The binder covers a surface of the DUF2622 domain-containing protein from Erwiniaceae formed by one helix and the loops around it. The helix presents tyrosine, leucine and valine side chains among charged, mostly acidic neighbors, and the loops add a proline and further charges. The binder is an 84-residue miniprotein that lays two helices against this surface. Nothing here has been measured: all structures and effects on binding are a model's predictions.

Target sequence: MASFNISIELRGEDDAAADYRRLRSKMSEHGFRHSVSDKTGTHFRLPRDEYTWSGYATRHEVLDKVYLILVEFIPDPGVMVTEAAGRAWRGLKEIDLS

Starting binder, the first running best: SLEEEIRRLEAEIAETKASFQKVKANLKARMDAVLDAIESGKGSFRENLRMLARLKQVLYEARQAMLEYVAELRARLRAAKARQ

Predicted complex (target, then binder):
């Protein structure tokens, strides 16, 4: 079981907010989260460009899957996948995932 | 069960290939639009050439991503079938 951060750069000429909303919807459909959780199970929203995923895969597999998701609706996305040894944060908004 | 895992892997391979076909069609349509702009003299010629080159590179990268992911799924499928 490995944990990953996915950093995404969109290259759209249209409304950037709409592009990032569509990105969140598409990523959620494939099991990628726009959040992190702490030890108590409280969820926090990630920065606009960041997603997480956990599972049995290599970072290359996660990268390939994400890239295919993005190129369907973004002409030239940038994607970086990092296997996370751990995470720390301040100032992220607490959210309810219900 | 192994049978469910095999069906899931086969479905994922098919879905990955189908996803690439949609990407390919979309990129080819965008490349055709850029070619039309070049031929009609619309916009910046240099910018349109850069866009065409980038769309070709994205298509190549998407094909490589699909091939690499399918290859991994096929390896898992072989392992699952060997355990049957």
């Amino acid at each position: 079981m490995a944990s990953f951060n996915i950093s995404i750069e969109l290259r759209g000429e249209d409304d950037a907010a709409a592009d990032y909303r569509r990105l969140r919807s598409k990523m959620s459909e494939h099991g990628f989260r726009h959040s992190v959780s702490d030890k108590t199970g409280t969820h926090f929203r990630l920065p606009r460009d960041e997603y997480t995923w956990s599972g049995y895969a290599t970072r290359h597999e996660v990268l390939d899957k994400v890239y295919l998701i993005l190129v369907e609706f973004i002409p030239d996305p940038g994607v970086m996948v990092t296997e996370a040894a751990g995470r720390a944060w301040r100032g992220l908004k607490e959210i309810d995932l219900s | 069960s192994l049978e469910e895992e095999i069906r899931r892997l086969e479905a994922e391979i098919a879905e990955t290939k189908a996803s690439f076909q949609k990407v390919k069609a979309n990129l080819k349509a965008r490349m055709d639009a850029v070619l039309d702009a070049i031929e009609s003299g619309k916009g910046s010629f240099r910018e349109n050439l850069r866009m065409l080159a980038r769309l070709k590179q994205v298509l190549y990268e998407a094909r490589q991503a699909m091939l690499e992911y399918v290859a991994e799924l096929r390896a898992r499928l072989r392992a699952a079938k060997a355990r049957q």

## Design 1: K22R and M51K

With K22R in helix 1 and M51K in helix 2, the modelled interface improves greatly. Binder Lys22 only grazes target Glu72, whereas arginine lies against it and forms a salt bridge. Binder Met51 has no steady partner, whereas lysine pairs with Glu13 in a target loop. Both charge pairs plausibly help, although their shares cannot be separated here. This design becomes the running best.

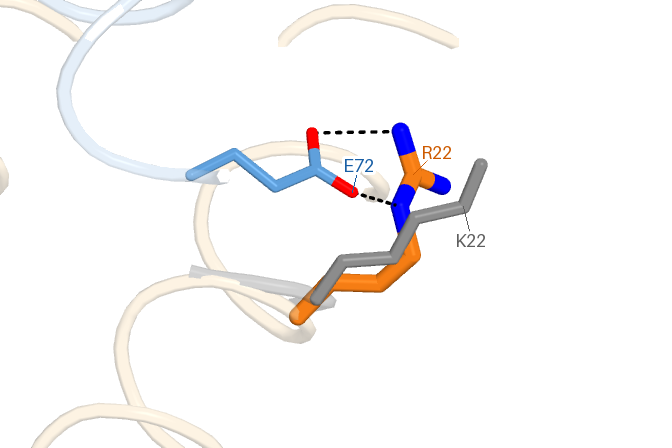
K22R beside target Glu72, with the old side chain in gray, the new one in orange and the target in blue. In every panel, a dashed line is a polar contact in that particular model; only those that persist from model to model count as bonds in the text.

## Design 2: M66L and Y69F

The helix 2 mutations M66L and Y69F leave predicted binding about the same. Binder Leu66 retains little of methionine's contact with target Leu68, and Phe69, lacking the tyrosine hydroxyl, keeps target Lys65 but loses target Glu61. New contacts from binder Val58 to target Pro75 and binder Ala65 to target Leu68 may compensate. Neither mutation is kept.

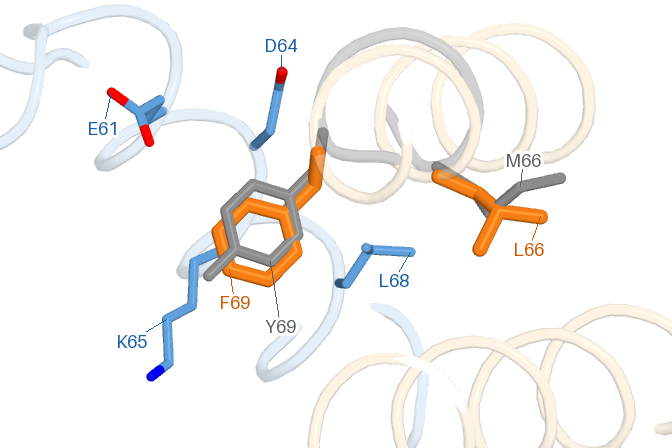
Y69F and M66L with target Glu61, Asp64, Lys65 and Leu68.

## Design 3: V23I

V23I, in helix 1, is favored by the calculation. Valine rests against target Val71 and Glu72, and isoleucine, one carbon larger, also reaches target Leu68, probably filling this hydrophobic patch more completely. Elsewhere, binder Ser19 gains a hydrogen bond to target Glu72 and binder Ala65 meets target Leu68, while binder Tyr69 loses target Glu61. The mutation is carried forward.

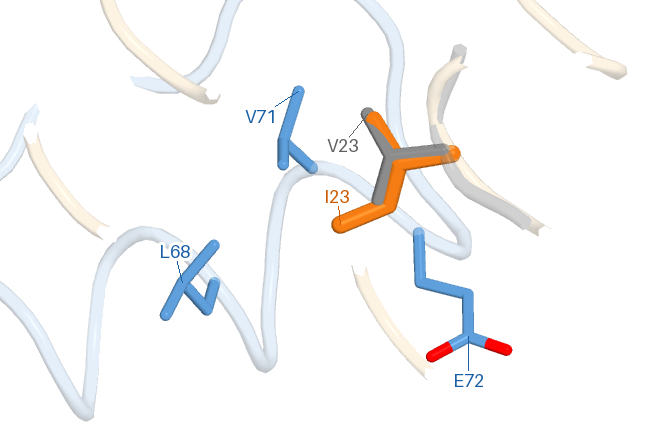
V23I with target Leu68, Val71 and Glu72.

## Design 4: E72A

The design with E72A in binder helix 2 is predicted to bind better. The binder's glutamate sits against target Glu61, placing two negative charges together. Alanine keeps the contact without the charge, so relief of repulsion is the likely cause. Binder Leu27 and Val58 also gain contact with target Pro75, and binder Tyr69 regains target Glu61. E72A joins the running best.

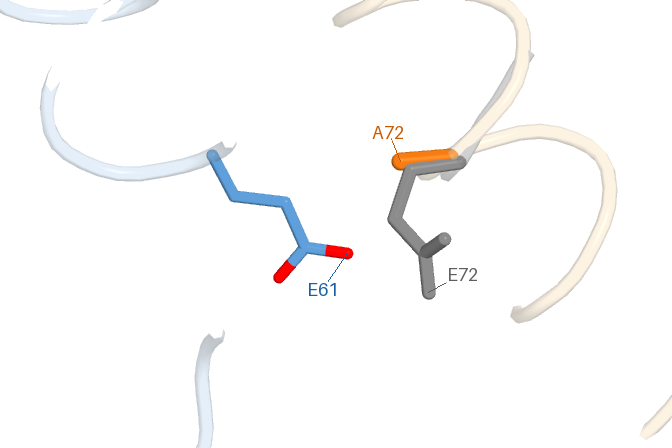
Binder mutation E72A with target Glu61.

## Design 5: T16R

With T16R in helix 1, the modelled interface deteriorates sharply. Binder Thr16 makes only glancing contact with target Leu68, and the arginine variant cannot be placed reliably on the target. The long, charged side chain may lack room, but there are no dependable contacts to confirm this. Threonine stays.

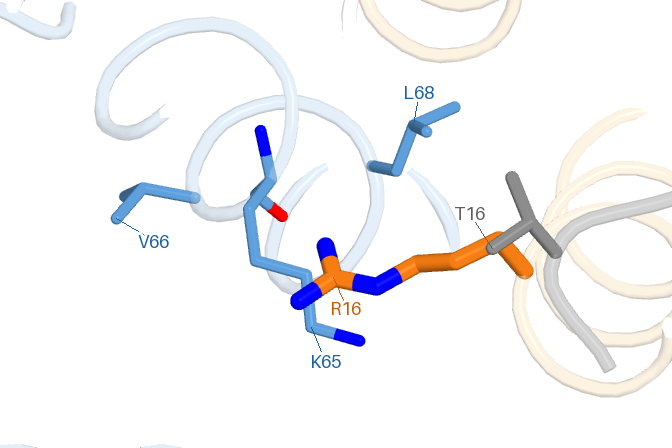
T16R laid onto the earlier design's pose, with target Lys65, Val66 and Leu68.

## Design 6: R22L

R22L, in helix 1, is disfavored by the calculation. Leucine still touches target Glu72 but cannot replace arginine's salt bridge, suggesting that a positive charge suits this acidic neighbor better than nonpolar contact alone. The running best keeps Arg22.

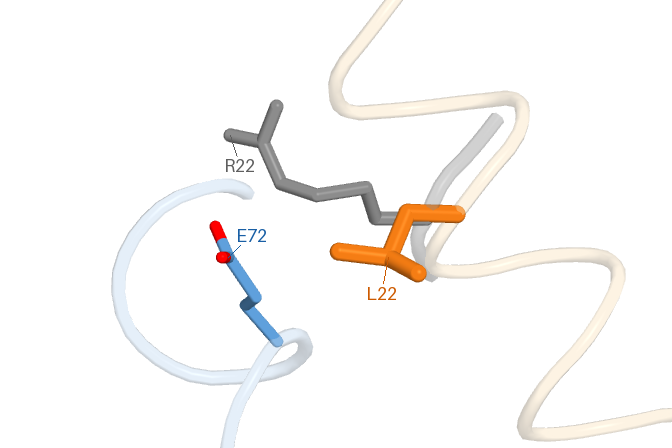
R22L with target Glu72.

## Design 7: K51A and A62Y

Combining K51A and A62Y in helix 2 gives a design predicted to bind far worse. In the running best, Lys51 pairs with target Glu13, and Ala62 lightly brushes target Tyr67, Leu68 and Val71. The variant has no trustworthy bound arrangement. The lost charge, crowding by the aromatic ring, or both could be responsible, and both mutations are dropped.

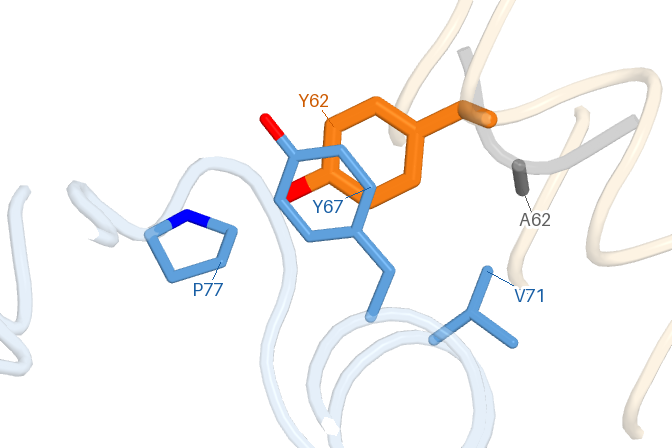
A62Y with target Tyr67, Val71 and Pro77.

## Design 8: A62M

A62M alone is strongly disfavored by the calculation. Alanine's light contacts with target Tyr67, Leu68 and Val71 again give way to an uncertain placement. Methionine suits such hydrophobic neighbors chemically, so size is the more likely problem, an inference that also fits the tyrosine variant. The binder retains Ala62.

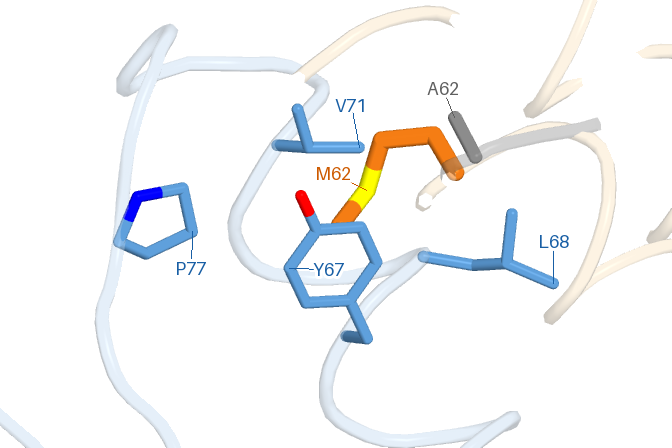
A62M laid onto the earlier design's pose, with target Tyr67, Leu68, Val71 and Pro77.

## Design 9: S19M and R54K

S19M in helix 1 and R54K in helix 2 leave the modelled interface about as favorable as before. Binder position 19 trades a hydrogen bond to target Glu72 for nonpolar contact with target Leu68 and Ile69. Binder Lys54 preserves the salt bridge to target Asp76 without arginine's close approach to the positive target Arg11. Binder Val58 gains target Val71, while binder Leu27 loses target Pro75. These exchanges may cancel, and the running best stands.

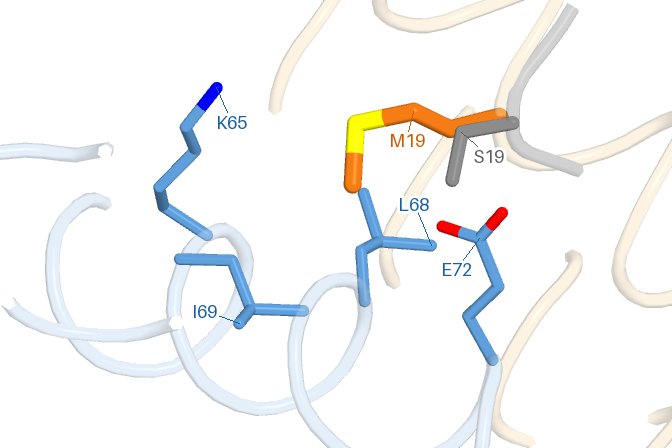
S19M with target Lys65, Leu68, Ile69 and Glu72.

## Design 10: E68T

The calculation is essentially indifferent to E68T in helix 2. Binder Glu68 lies near the similarly charged target Asp64, and threonine replaces this pairing with a neutral contact. Removing a like charge appears to help at binder position 72, and the contacts do not explain why it makes no difference here. The mutation is not kept.

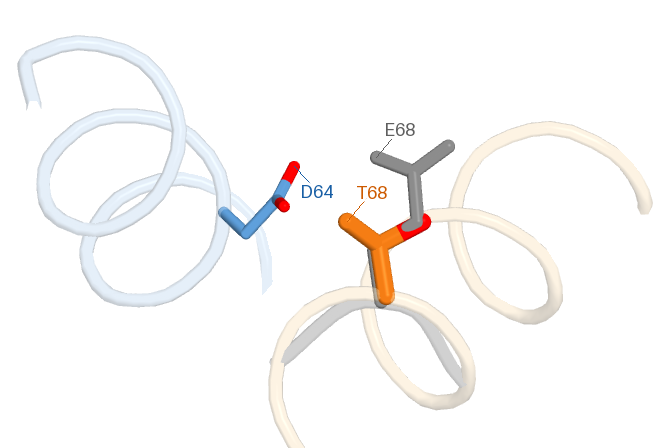
E68T with target Asp64.

## Design 11: L55R and E68R

With L55R and E68R in helix 2, the modelled interface improves. Binder Leu55 scarcely reaches target Pro75, whereas arginine lies against that ring and forms a salt bridge with target Glu13. Binder Arg68 turns the like-charge pairing with target Asp64 into another salt bridge, and binder Val58 gains target Val71. Better charge matching probably underlies the gain, although neither arginine is tested alone. Both enter the running best.

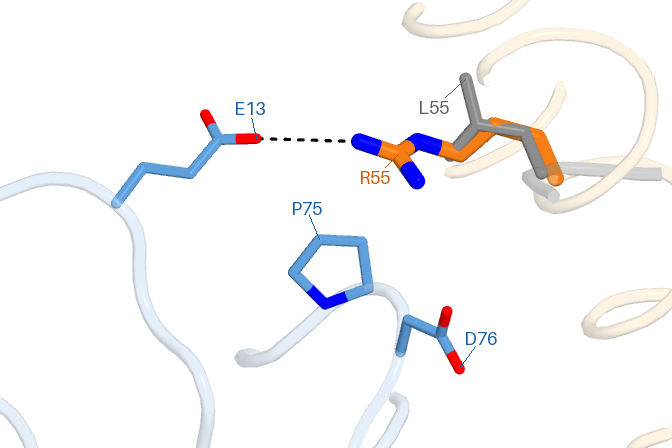
L55R with target Glu13, Pro75 and Asp76.

## Design 12: R22K

R22K restores the starting residue in helix 1 and is predicted to bind about equally well. Lysine stays against target Glu72, although the salt bridge is lost. Together with the leucine result, this suggests that a nearby positive charge matters more than the exact pairing. It also cautions against crediting K22R with the gain in design 1. The binder keeps Arg22.

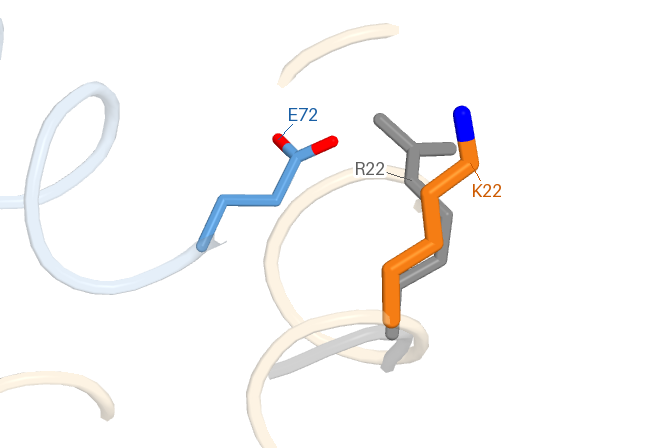
R22K with target Glu72.

## Design 13: A65Q and Y69M

A65Q and Y69M, a turn apart in helix 2, make the modelled interface deteriorate severely. Binder Ala65 fits against target Asp64 and Leu68, and binder Tyr69 spans target Glu61, Asp64 and Lys65. With both replaced, the model finds no dependable pose. Glutamine may crowd a tight site, or methionine may lack the ring's broad surface, but the effects cannot be separated. Neither mutation is carried forward.

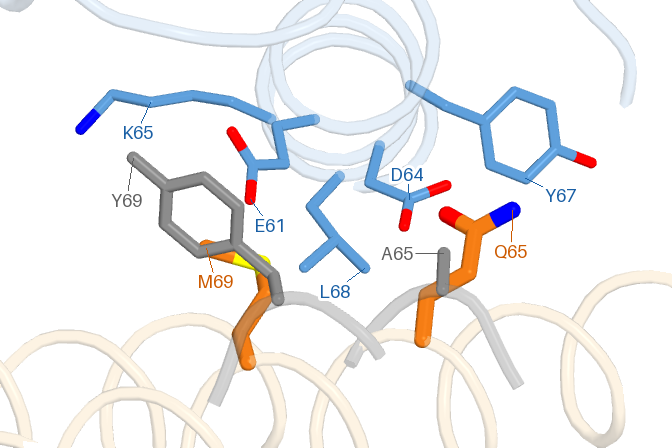
A65Q and Y69M with target Glu61, Asp64, Lys65, Tyr67 and Leu68.

## Design 14: M66L

M66L on its own brings no appreciable change in predicted binding. As in design 2, the shorter, branched leucine only skims target Leu68, where methionine makes fuller contact. That contact therefore seems to contribute little, and the running best is unchanged.

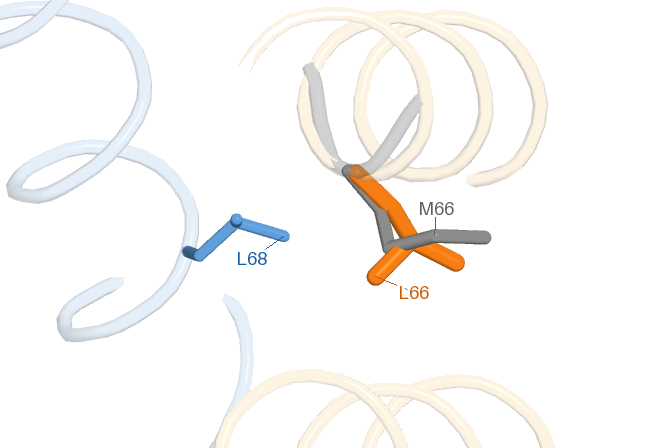
M66L with target Leu68.

## Design 15: V58K

With V58K in helix 2, the design is predicted to bind worse. Valine nestles among target Val71, Pro75 and Asp76, while lysine retains only Val71 and forms no salt bridge with Asp76. Binder Arg55 also loses target Glu13 and Pro75, and binder Tyr69 loses target Asp64. A long, charged side chain apparently fits this partly nonpolar site poorly and unsettles other contacts. Valine is retained.

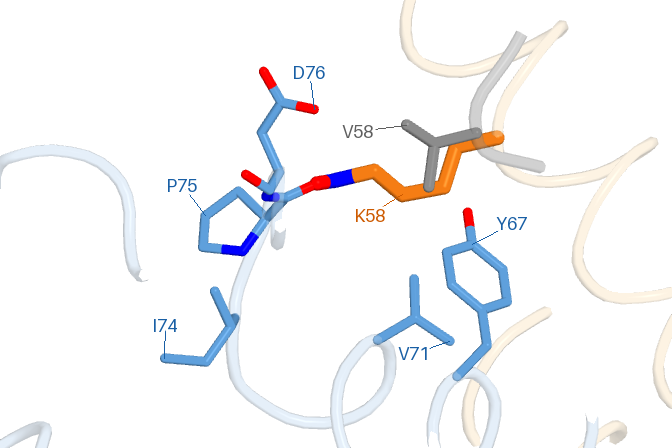
V58K with target Tyr67, Val71, Ile74, Pro75 and Asp76.

## Design 16: M66F

M66F, in helix 2, is neither favored nor disfavored by the calculation. Phenylalanine rests against target Leu68 as methionine does, and binder Arg30 gains a hydrogen bond to the backbone of target Phe73 without evident benefit. The position appears to accept several hydrophobic shapes. The running best keeps Met66.

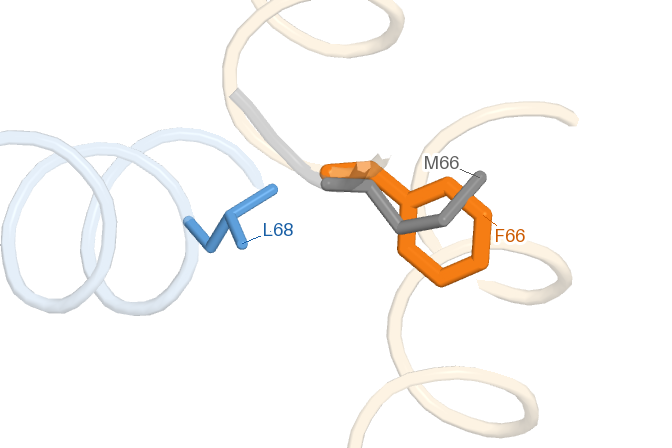
M66F with target Leu68.

## The overall best and what the target wants

Design 11 is the overall best. It carries K22R, V23I, M51K, L55R, E68R and E72A, has a confidently modelled interface, and is predicted to bind far better than the start.

Final sequence: SLEEEIRRLEAEIAETKASFQRIKANLKARMDAVLDAIESGKGSFRENLRKLARRKQVLYEARQAMLRYVAALRARLRAAKARQ

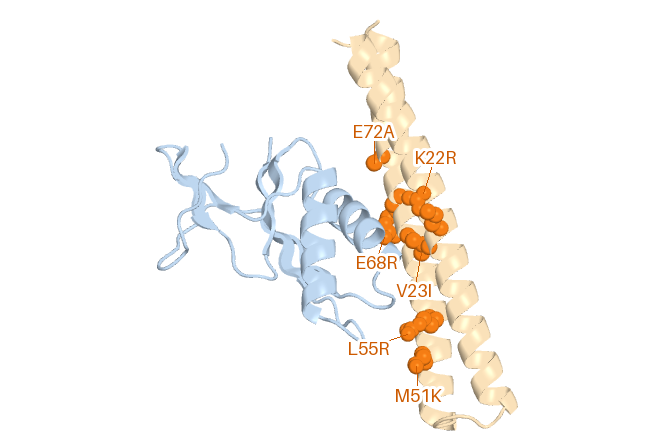
The final complex, with the target in pale blue, the binder in pale orange and side chains that differ from the start as orange spheres.

The predictions favor a closely fitted nonpolar center over target Leu68, Val71 and Pro75, supplied by binder Ile23 and Val58, with small alanines at binder positions 62 and 65. Binder position 66 accepts methionine, leucine or phenylalanine. An aromatic ring at binder position 69 appears suitable, although the evidence there and at position 65 comes only from paired mutations.

Around this center, the predictions favor positive side chains facing the target's acids: arginine or lysine at binder position 22 for target Glu72, and arginines at 55 and 68, tested together, for target Glu13 and Asp64. Binder Lys51 arrives with a large predicted gain but has no steady contact in the final model. Salt bridges from binder Glu12, Arg54 and Arg76 to target Lys65, Asp76 and Glu61, respectively, are present in both the starting and final designs.

The calculation prefers alanine to glutamate at binder position 72, and disfavors leucine at 22 and bulk at 62. Positive charge is not welcome everywhere, since lysine at binder position 58 is predicted to weaken binding and arginine at 16 to weaken it greatly.